The target is ribosomal-protein-alanine N-acetyltransferase from Eubacteriales.

Target sequence: MRRYTMKERRETETIFCNGCGKEIKIKDGVIREGLISVEKRWGYFSNKDNEVHRFDLCEECYDRMVSQFVIPVEKENEV

Starting antibody Fv, numbered sequentially along each chain: VH: QVQLVQSGAEVKKPGASVKVSCKASGYTLTKYVIHWVRQAPGQGLEWMGEILPLNGKINYNEKFKSRVTMTRDTSTSTVYMELSSLRSEDTAVYYCAREEFMIGLVLWGQGTTVTVSS VL: DIQMTQSPSSLSASVGDRVTITCRASQGIFKLLAWYQQKPGKAPKLLIYSADSLQTGVPSRFSGSGSGTDFTFTISSLQPEDIATYYCQQSKYFRVTFGQGTKLEIK

In silico complex, binder last:
């Protein structure tokens, strides 16, 4: 969940994890901790056609979500 | 068949430690957060902390942080809670409980009675 | 820490009565609130999650409402088997706290 302020343009002021309600650290407009941000635009073949869904999860909520996946997330270390 | 089975009752002296086990059966331990909750005789529920066995991440209640250690052993499908420097106020039933993500504490162990007496 | 103040501490009601228990958080918790039932000698049982969602297998006479700081738990028509202690619980920021409990008795 995000809250906005209006300066010269709309800017993200606060981000809350949709899972646990944690406030995500932001300093000088820079996010200071890990999170996953989702924006999904649902299309013609969906029961949610013309809807746009957005949410944010902190790293701990991400870990709890993916731990329950039947097929684990694929992991790759970058060199 | 999905259950959490806890270790048996313990009687301890003040100043000792106790280590309570919680064995998961019928499901994969690493998929769910495990919480520890205690209840002193005639009292309410008190949250002690939680562990995600997949990665060992722990969130402790500040009240217990200096005396409690939560661990897991994925090879035996078991989590542990160890409380040190026991006091008579630590006499309680200790529960482990499994969290369903975005729901709550759905599956509970049977409880382990810990009695601290001189 | 977020304190959860539950009211009343105890109550008696007759079979068929509507029972209401309230829970107030010391700061906003969105809808991150659950209600548990505990019968003597048993582990707690989850009844309501996300403030107003009924857990699977829980009778429809149980309900919850609220968001932010003020929450209500309701039994629409009290049954004899509903004798228990009821707890609210918040889970914001992975810092769980319970209300002090409400002991419900049948007249």
């Amino acid at each position: 969940m995000r809250r906005y302020t209006m300066k010269e343009r709309r800017e993200t002021e606060t981000i809350f994890c949709n899972g646990c309600g944690k406030e995500i650290k932001i300093k000088d407009g820079v996010i200071r901790e890990g999170l996953i941000s989702v924006e999904k635009r649902w299309g013609y073949f969906s029961n949610k056609d013309n809807e746009v869904h957005r949410f944010d999860l902190c790293e701990e909520c991400y870990d709890r979500m993916v731990s329950q996946f039947v097929i684990p997330v694929e992991k790759e270390n970058e060199v | 068949q999905v259950q959490l089975v806890q270790s048996g009752a313990e009687v301890k002296k003040p100043g000792a430690s106790v280590k309570v086990s919680c064995k998961a059966s019928g499901y994969t331990l690493t998929k769910y957060v495990i919480h520890w909750v205690r209840q002193a005789p005639g009292q309410g529920l008190e949250w002690m902390g939680e562990i995600l066995p997949l990665n060992g991440k722990i969130n402790y209640n500040e009240k217990f942080k200096s005396r409690v250690t939560m661990t897991r052993d994925t090879s035996t499908s078991t989590v542990y809670m160890e409380l040190s420097s026991l006091r008579s106020e630590d006499t309680a039933v200790y529960y482990c409980a499994r969290e369903e993500f975005m729901i709550g504490l759905v599956l509970w162990g049977q409880g382990t009675t810990v009695t601290v007496s001189s | 820490d977020i304190q959860m103040t539950q009211s009343p501490s105890s109550l008696s009601a007759s079979v068929g009565d509507r029972v209401t228990i309230t829970c107030r958080a010391s700061q906003g918790i969105f809808k991150l609130l659950a209600w548990y039932q505990q019968k003597p000698g048993k582990a707690p049982k989850l009844l309501i999650y996300s403030a107003d969602s009924l857990q699977t297998g829980v009778p429809s006479r149980f309900s919850g409402s609220g968001s932010g700081t003020d929450f209500t738990f309701t039994i629409s028509s009290l049954q004899p088997e509903d004798i228990a202690t009821y707890y609210c619980q918040q889970s914001k920021y992975f810092r769980v706290t319970f209300g002090q409990g409400t002991k419900l008795e049948i007249k």

Every structure and outcome here is a computed prediction, not a laboratory measurement.

Round 1 makes heavy-chain E99D and light-chain L32F on the starting template. E99 forms a salt bridge with target R64, and L32 rests against target C20. The predicted binding call is essentially no change, so the template stays. The shorter D99 only grazes target R64 and Q68, while F32 spreads over target G19, C20 and G21. The added packing may offset the lost bridge.

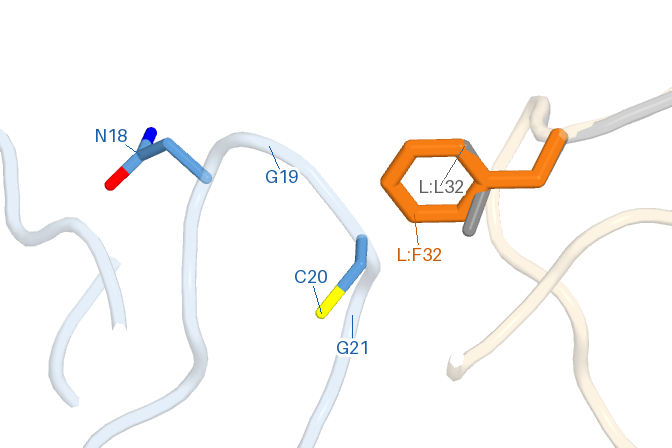
Light-chain L32F beside target N18 to G21, with the old side chain gray, the new one orange and target residues blue. Throughout, dashed lines are the polar contacts of just the one model drawn; the discussion ignores those that don't recur across predictions.

Round 2 pairs heavy-chain F101P with light-chain S91Y. F101 lies against target C61, R64 and M65, and S91 skims target C20. The predicted direction of binding is downward. P101 meets only target Q68, and Y91 adds no contact, so losing the aromatic ring from the target helix is the likely cost.

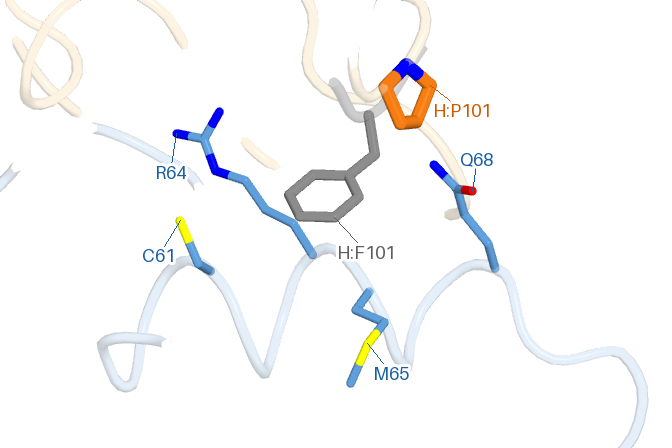
Heavy-chain F101P with target C61, R64, M65 and Q68.

Round 3 tries heavy-chain E50K and light-chain S91T. E50 bridges to target R64 while sitting near the like-charged target E60, and S91 brushes target C20. Relative to the template, predicted binding deteriorates sharply. No reliable binding geometry emerges, so repulsion between K50 and target R64 is only an inference.

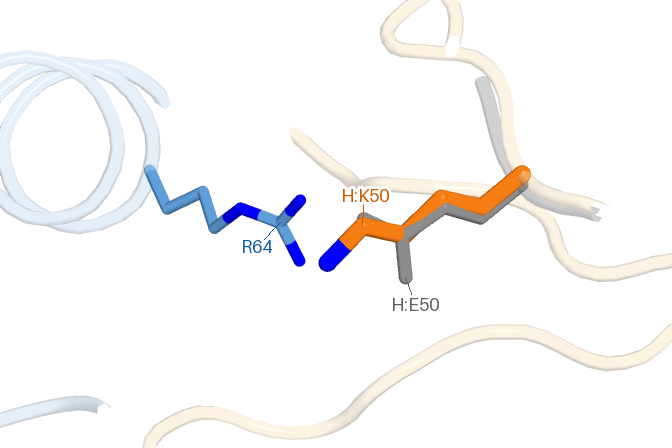
Heavy-chain E50K laid onto the template's pose, near target R64.

Round 4 introduces heavy-chain N55G and light-chain K92V. N55 hydrogen-bonds to target D63, and K92 leans on target G21. With these substitutions, binding is expected to be poorer. G55 holds no consistent contact and V92 only grazes target C20 and G21, while heavy-chain packing shifts along the helix. Either shortened side chain could be responsible.

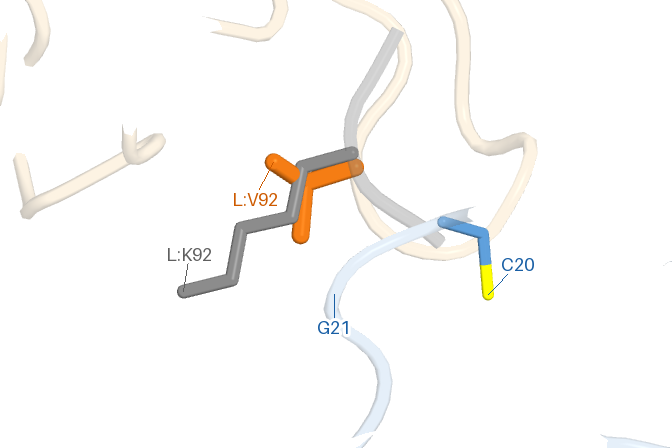
Light-chain K92V with target C20 and G21.

Round 5 makes heavy-chain E50Y and L52F. E50 pairs with target R64 close to target E60, and L52 touches target D63 and R64. The predicted binding call is a gain, and this becomes the template. Y50 hydrogen-bonds to target E60, and F52 extends its packing to target S67, although some neighboring contacts lapse. Trading an acid-acid repulsion for a hydrogen bond plausibly helps, as may the broader ring.

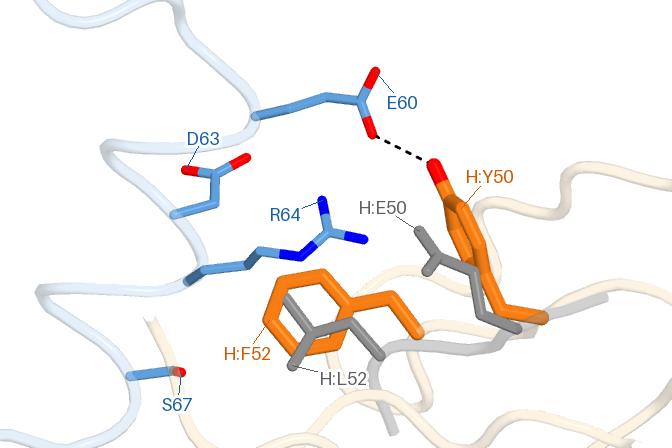
Heavy-chain E50Y and L52F with target E60, D63, R64 and S67.

Round 6 combines heavy-chain L54F and light-chain K92F. In this template, L54 only skims target S67, and K92 does likewise at target C20 and G21. The direction of modelled binding is upward, and both are carried forward. F54 covers target D63, V66 and S67, and F92 lies on target G21. Heavy-chain N55 and K57 also gain polar links to target D63 and E60, respectively. The rings probably fill loosely occupied space.

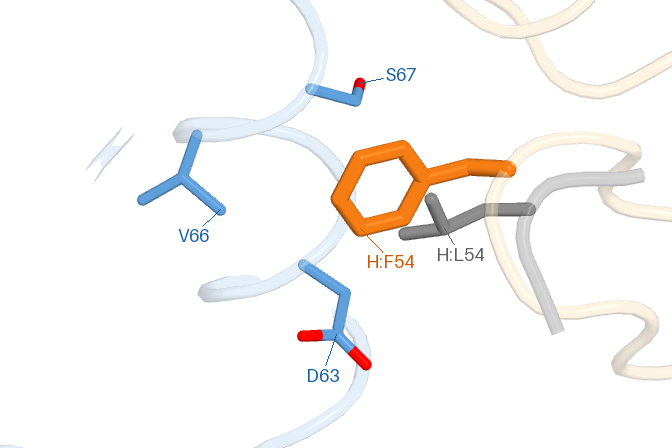
Heavy-chain L54F with target D63, V66 and S67.

Round 7 tests heavy-chain Y50F and light-chain F92S. Y50 hydrogen-bonds to target E60, and F92 covers target G21. Against the template, computed binding deteriorates. F50, lacking the hydroxyl, merely brushes target E60 and R64, and S92 keeps only a faint touch on target C20. Both the missing bond and the missing ring may matter.

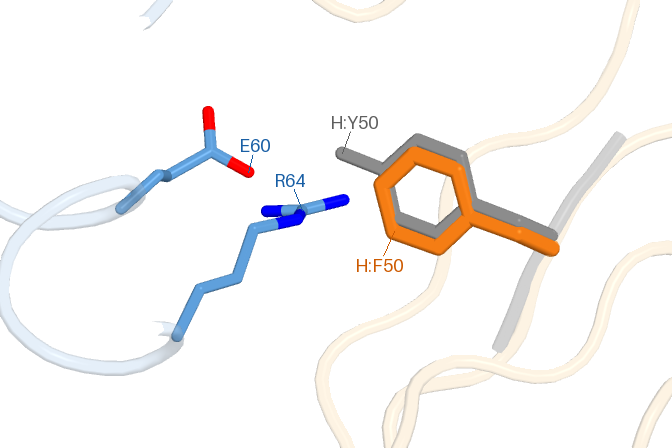
Heavy-chain Y50F with target E60 and R64.

Round 8 makes heavy-chain E99R and light-chain Y93I. E99 bridges to target R64, while Y93 touches target K22 and shares a backbone hydrogen bond with target C20. If these substitutions are made, binding is predicted to be far poorer. The complex cannot be placed with confidence. A positive charge facing target R64 is a plausible cause, echoing round 3.

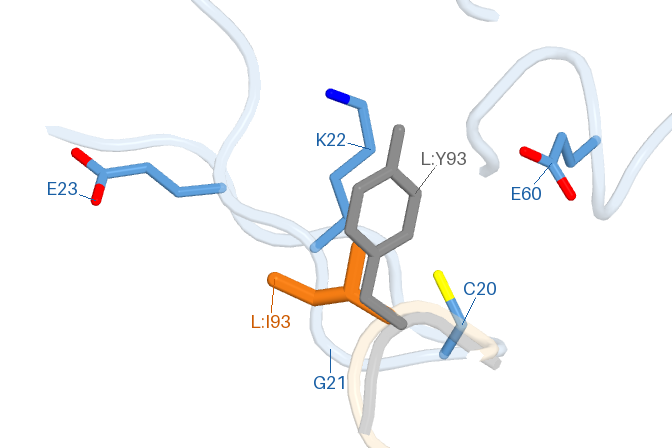
Light-chain Y93I laid onto the template's pose, with target C20 to E23 and E60.

Round 9 introduces light-chain Y93V and F94H. Y93 engages target C20 and K22, and F94 sits among target C20, E60, C61 and R64. The computed binding call is a gain, and the template takes both. V93 and H94 keep the same partners, including the backbone hydrogen bond, so the contacts do not explain the improvement.

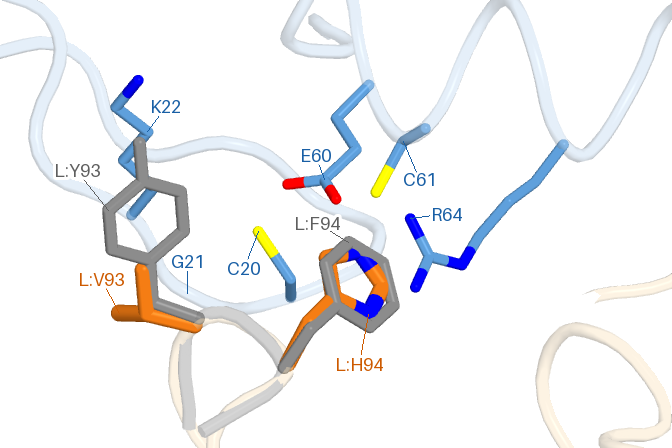
Light-chain Y93V and F94H with target C20 to K22, E60, C61 and R64.

Round 10 pairs heavy-chain Y50S with light-chain F92I. Y50 bonds to target E60, and F92 rests on target G21. Predicted binding moves downward. S50 only grazes target R64, while I92 still meets target G21. New hydrogen bonds from heavy-chain N59 to target E60 and light-chain H94 to target R64 apparently fail to compensate. Serine is probably too short to stand in for tyrosine.

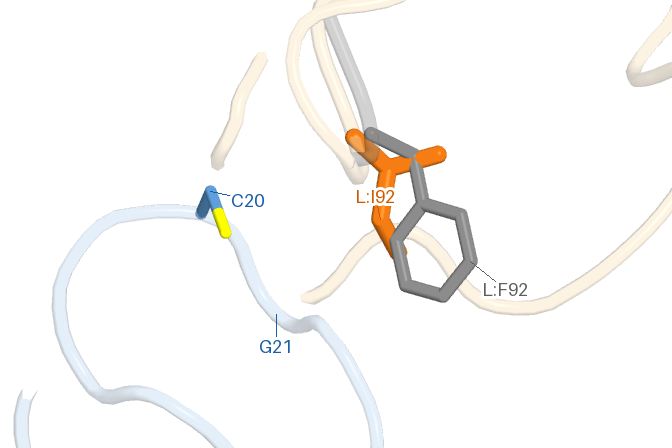
Light-chain F92I with target C20 and G21.

Round 11 tries light-chain L32T and F92S. L32 presses against target C20, and F92 against target G21. Relative to the template, modelled binding deteriorates. Both new residues make only glancing contact with target C20, suggesting that small polar side chains cover this loop poorly.

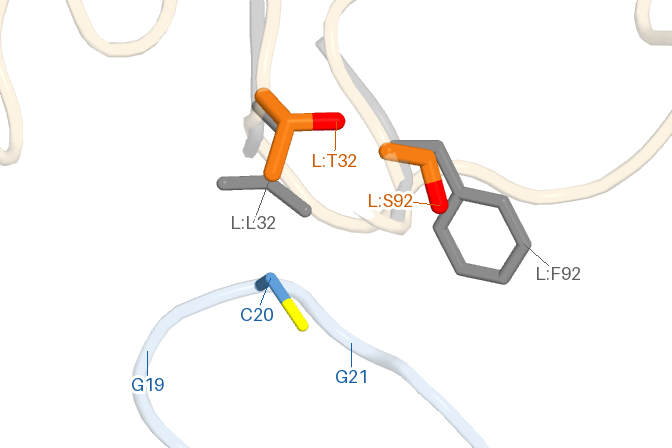
Light-chain L32T and F92S with target G19, C20 and G21.

Round 12 makes light-chain L32I and F92Y, again replacing the residues on target C20 and G21. With this pair, binding is expected to be comparable, and the template stays. I32 and Y92 preserve the packing, and Y92 adds a hydrogen bond to the backbone of target G21. Similar size and shape seem sufficient, with no evident net benefit from the bond.

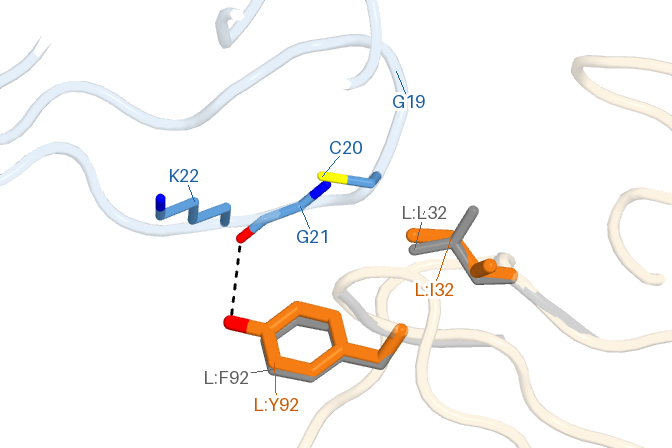
Light-chain L32I and F92Y with target G19 to K22.

Round 13 combines heavy-chain K31Y and F52L. K31 makes backbone hydrogen bonds to target S67 and Q68, and F52 spans target D63, R64 and S67. The predicted binding call is a large loss. Y31 keeps only the bond to target S67, and L52 just skims target E60 and R64. Heavy-chain Y32 and N55 also lose their hydrogen bonds, suggesting a general loosening along the helix.

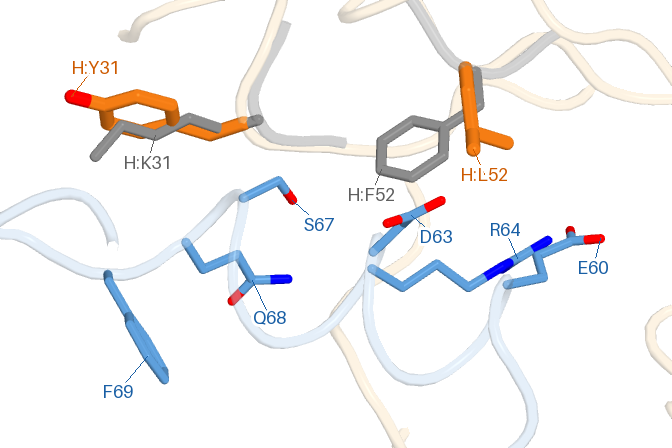
Heavy-chain K31Y and F52L with target E60, D63, R64 and S67 to F69.

Round 14 tests light-chain L32G and S91T. L32 lies against target C20, which S91 only brushes. The predicted direction of binding is steeply downward. Neither new residue holds a contact, heavy-chain M102 leaves target G19, and the heavy-chain hydrogen bonds to target Q68 vanish. Removing the leucine may leave a gap, though S91T, also present in round 3, could contribute.

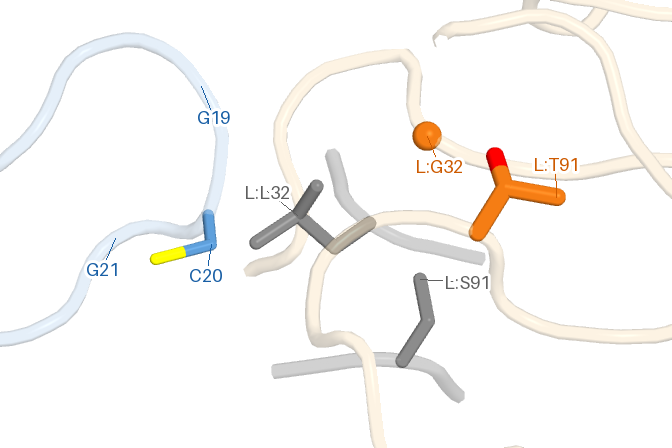
Light-chain L32G and S91T with target G19, C20 and G21.

Round 15 introduces light-chain L32F and H94R. L32 touches target C20, and H94 sits among target C20, E60, C61 and R64. Compared with the template, computed binding deteriorates. R94 bridges to target E60 but approaches the like-charged target R64. F32 covers target G19 to G21, while light-chain F30 loses target F16 and G21. Repulsion or crowding could explain the result.

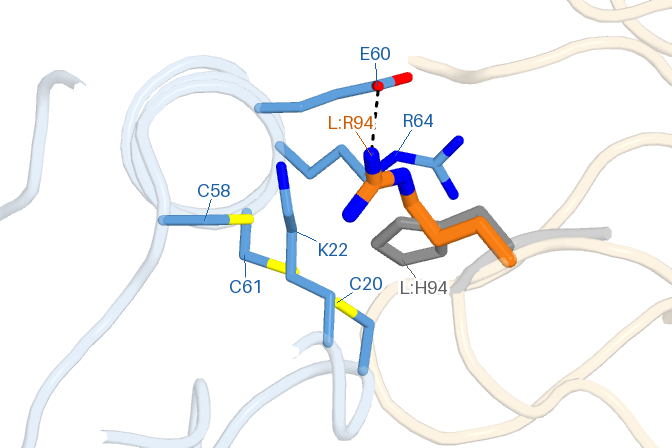
Light-chain H94R with target C20, K22, C58, E60, C61 and R64.

Round 16 makes heavy-chain Y32F and Y50I. Y32 both touches and hydrogen-bonds to target Q68, and Y50 bonds to target E60. If both are made, binding is expected to be far poorer. F32 keeps its packing without the bond, I50 only grazes target E60 and R64, and heavy-chain F52 slips off target D63 and S67. The tyrosines may help hold the heavy chain in register on the helix.

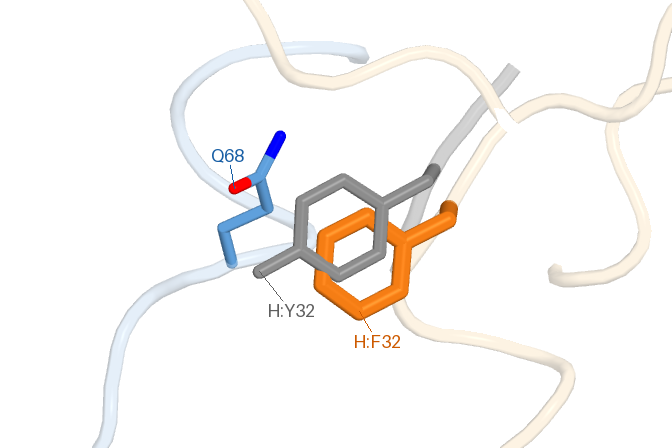
Heavy-chain Y32F with target Q68.

The best design overall is the round 9 template, carrying heavy-chain E50Y, L52F and L54F with light-chain K92F, Y93V and F94H. It is predicted to bind far better than the start, with moderate confidence in its modelled interface.

Final sequence: VH: QVQLVQSGAEVKKPGASVKVSCKASGYTLTKYVIHWVRQAPGQGLEWMGYIFPFNGKINYNEKFKSRVTMTRDTSTSTVYMELSSLRSEDTAVYYCAREEFMIGLVLWGQGTTVTVSS VL: DIQMTQSPSSLSASVGDRVTITCRASQGIFKLLAWYQQKPGKAPKLLIYSADSLQTGVPSRFSGSGSGTDFTFTISSLQPEDIATYYCQQSFVHRVTFGQGTKLEIK

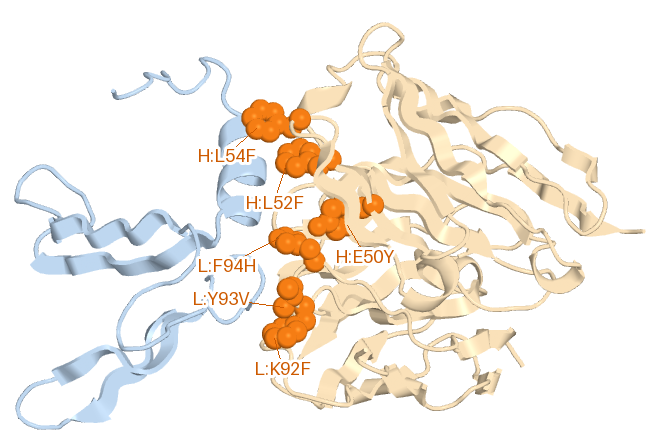
The whole final complex, with the target pale blue, the binder pale orange and side chains that differ from the start as orange spheres.

The predictions favor a binder that grips both the target's E60 to Q68 helix and its G19 to K22 loop, though paired substitutions leave each position's share an inference. On the helix, they favor aromatic rings at heavy-chain 52, 54 and 101, with hydrogen bonds from heavy-chain Y50, N55 and Y32 to target E60, D63 and Q68, respectively. An acid at heavy-chain 99 suits target R64.

On the loop, they favor a leucine-sized hydrophobe at light-chain 32 and an aromatic ring at light-chain 92, where target G21 offers exposed backbone. Valine at light-chain 93 preserves the backbone bond to target C20, and histidine at light-chain 94 spans loop and helix.

They disfavor lysine or arginine near target R64, as tried at heavy-chain 50 and 99 and light-chain 94. Designs also fare worse in prediction when they replace heavy-chain Y50, remove the rings at heavy-chain 52 or 101, put small side chains at light-chain 32 or 92, or enlarge light-chain S91.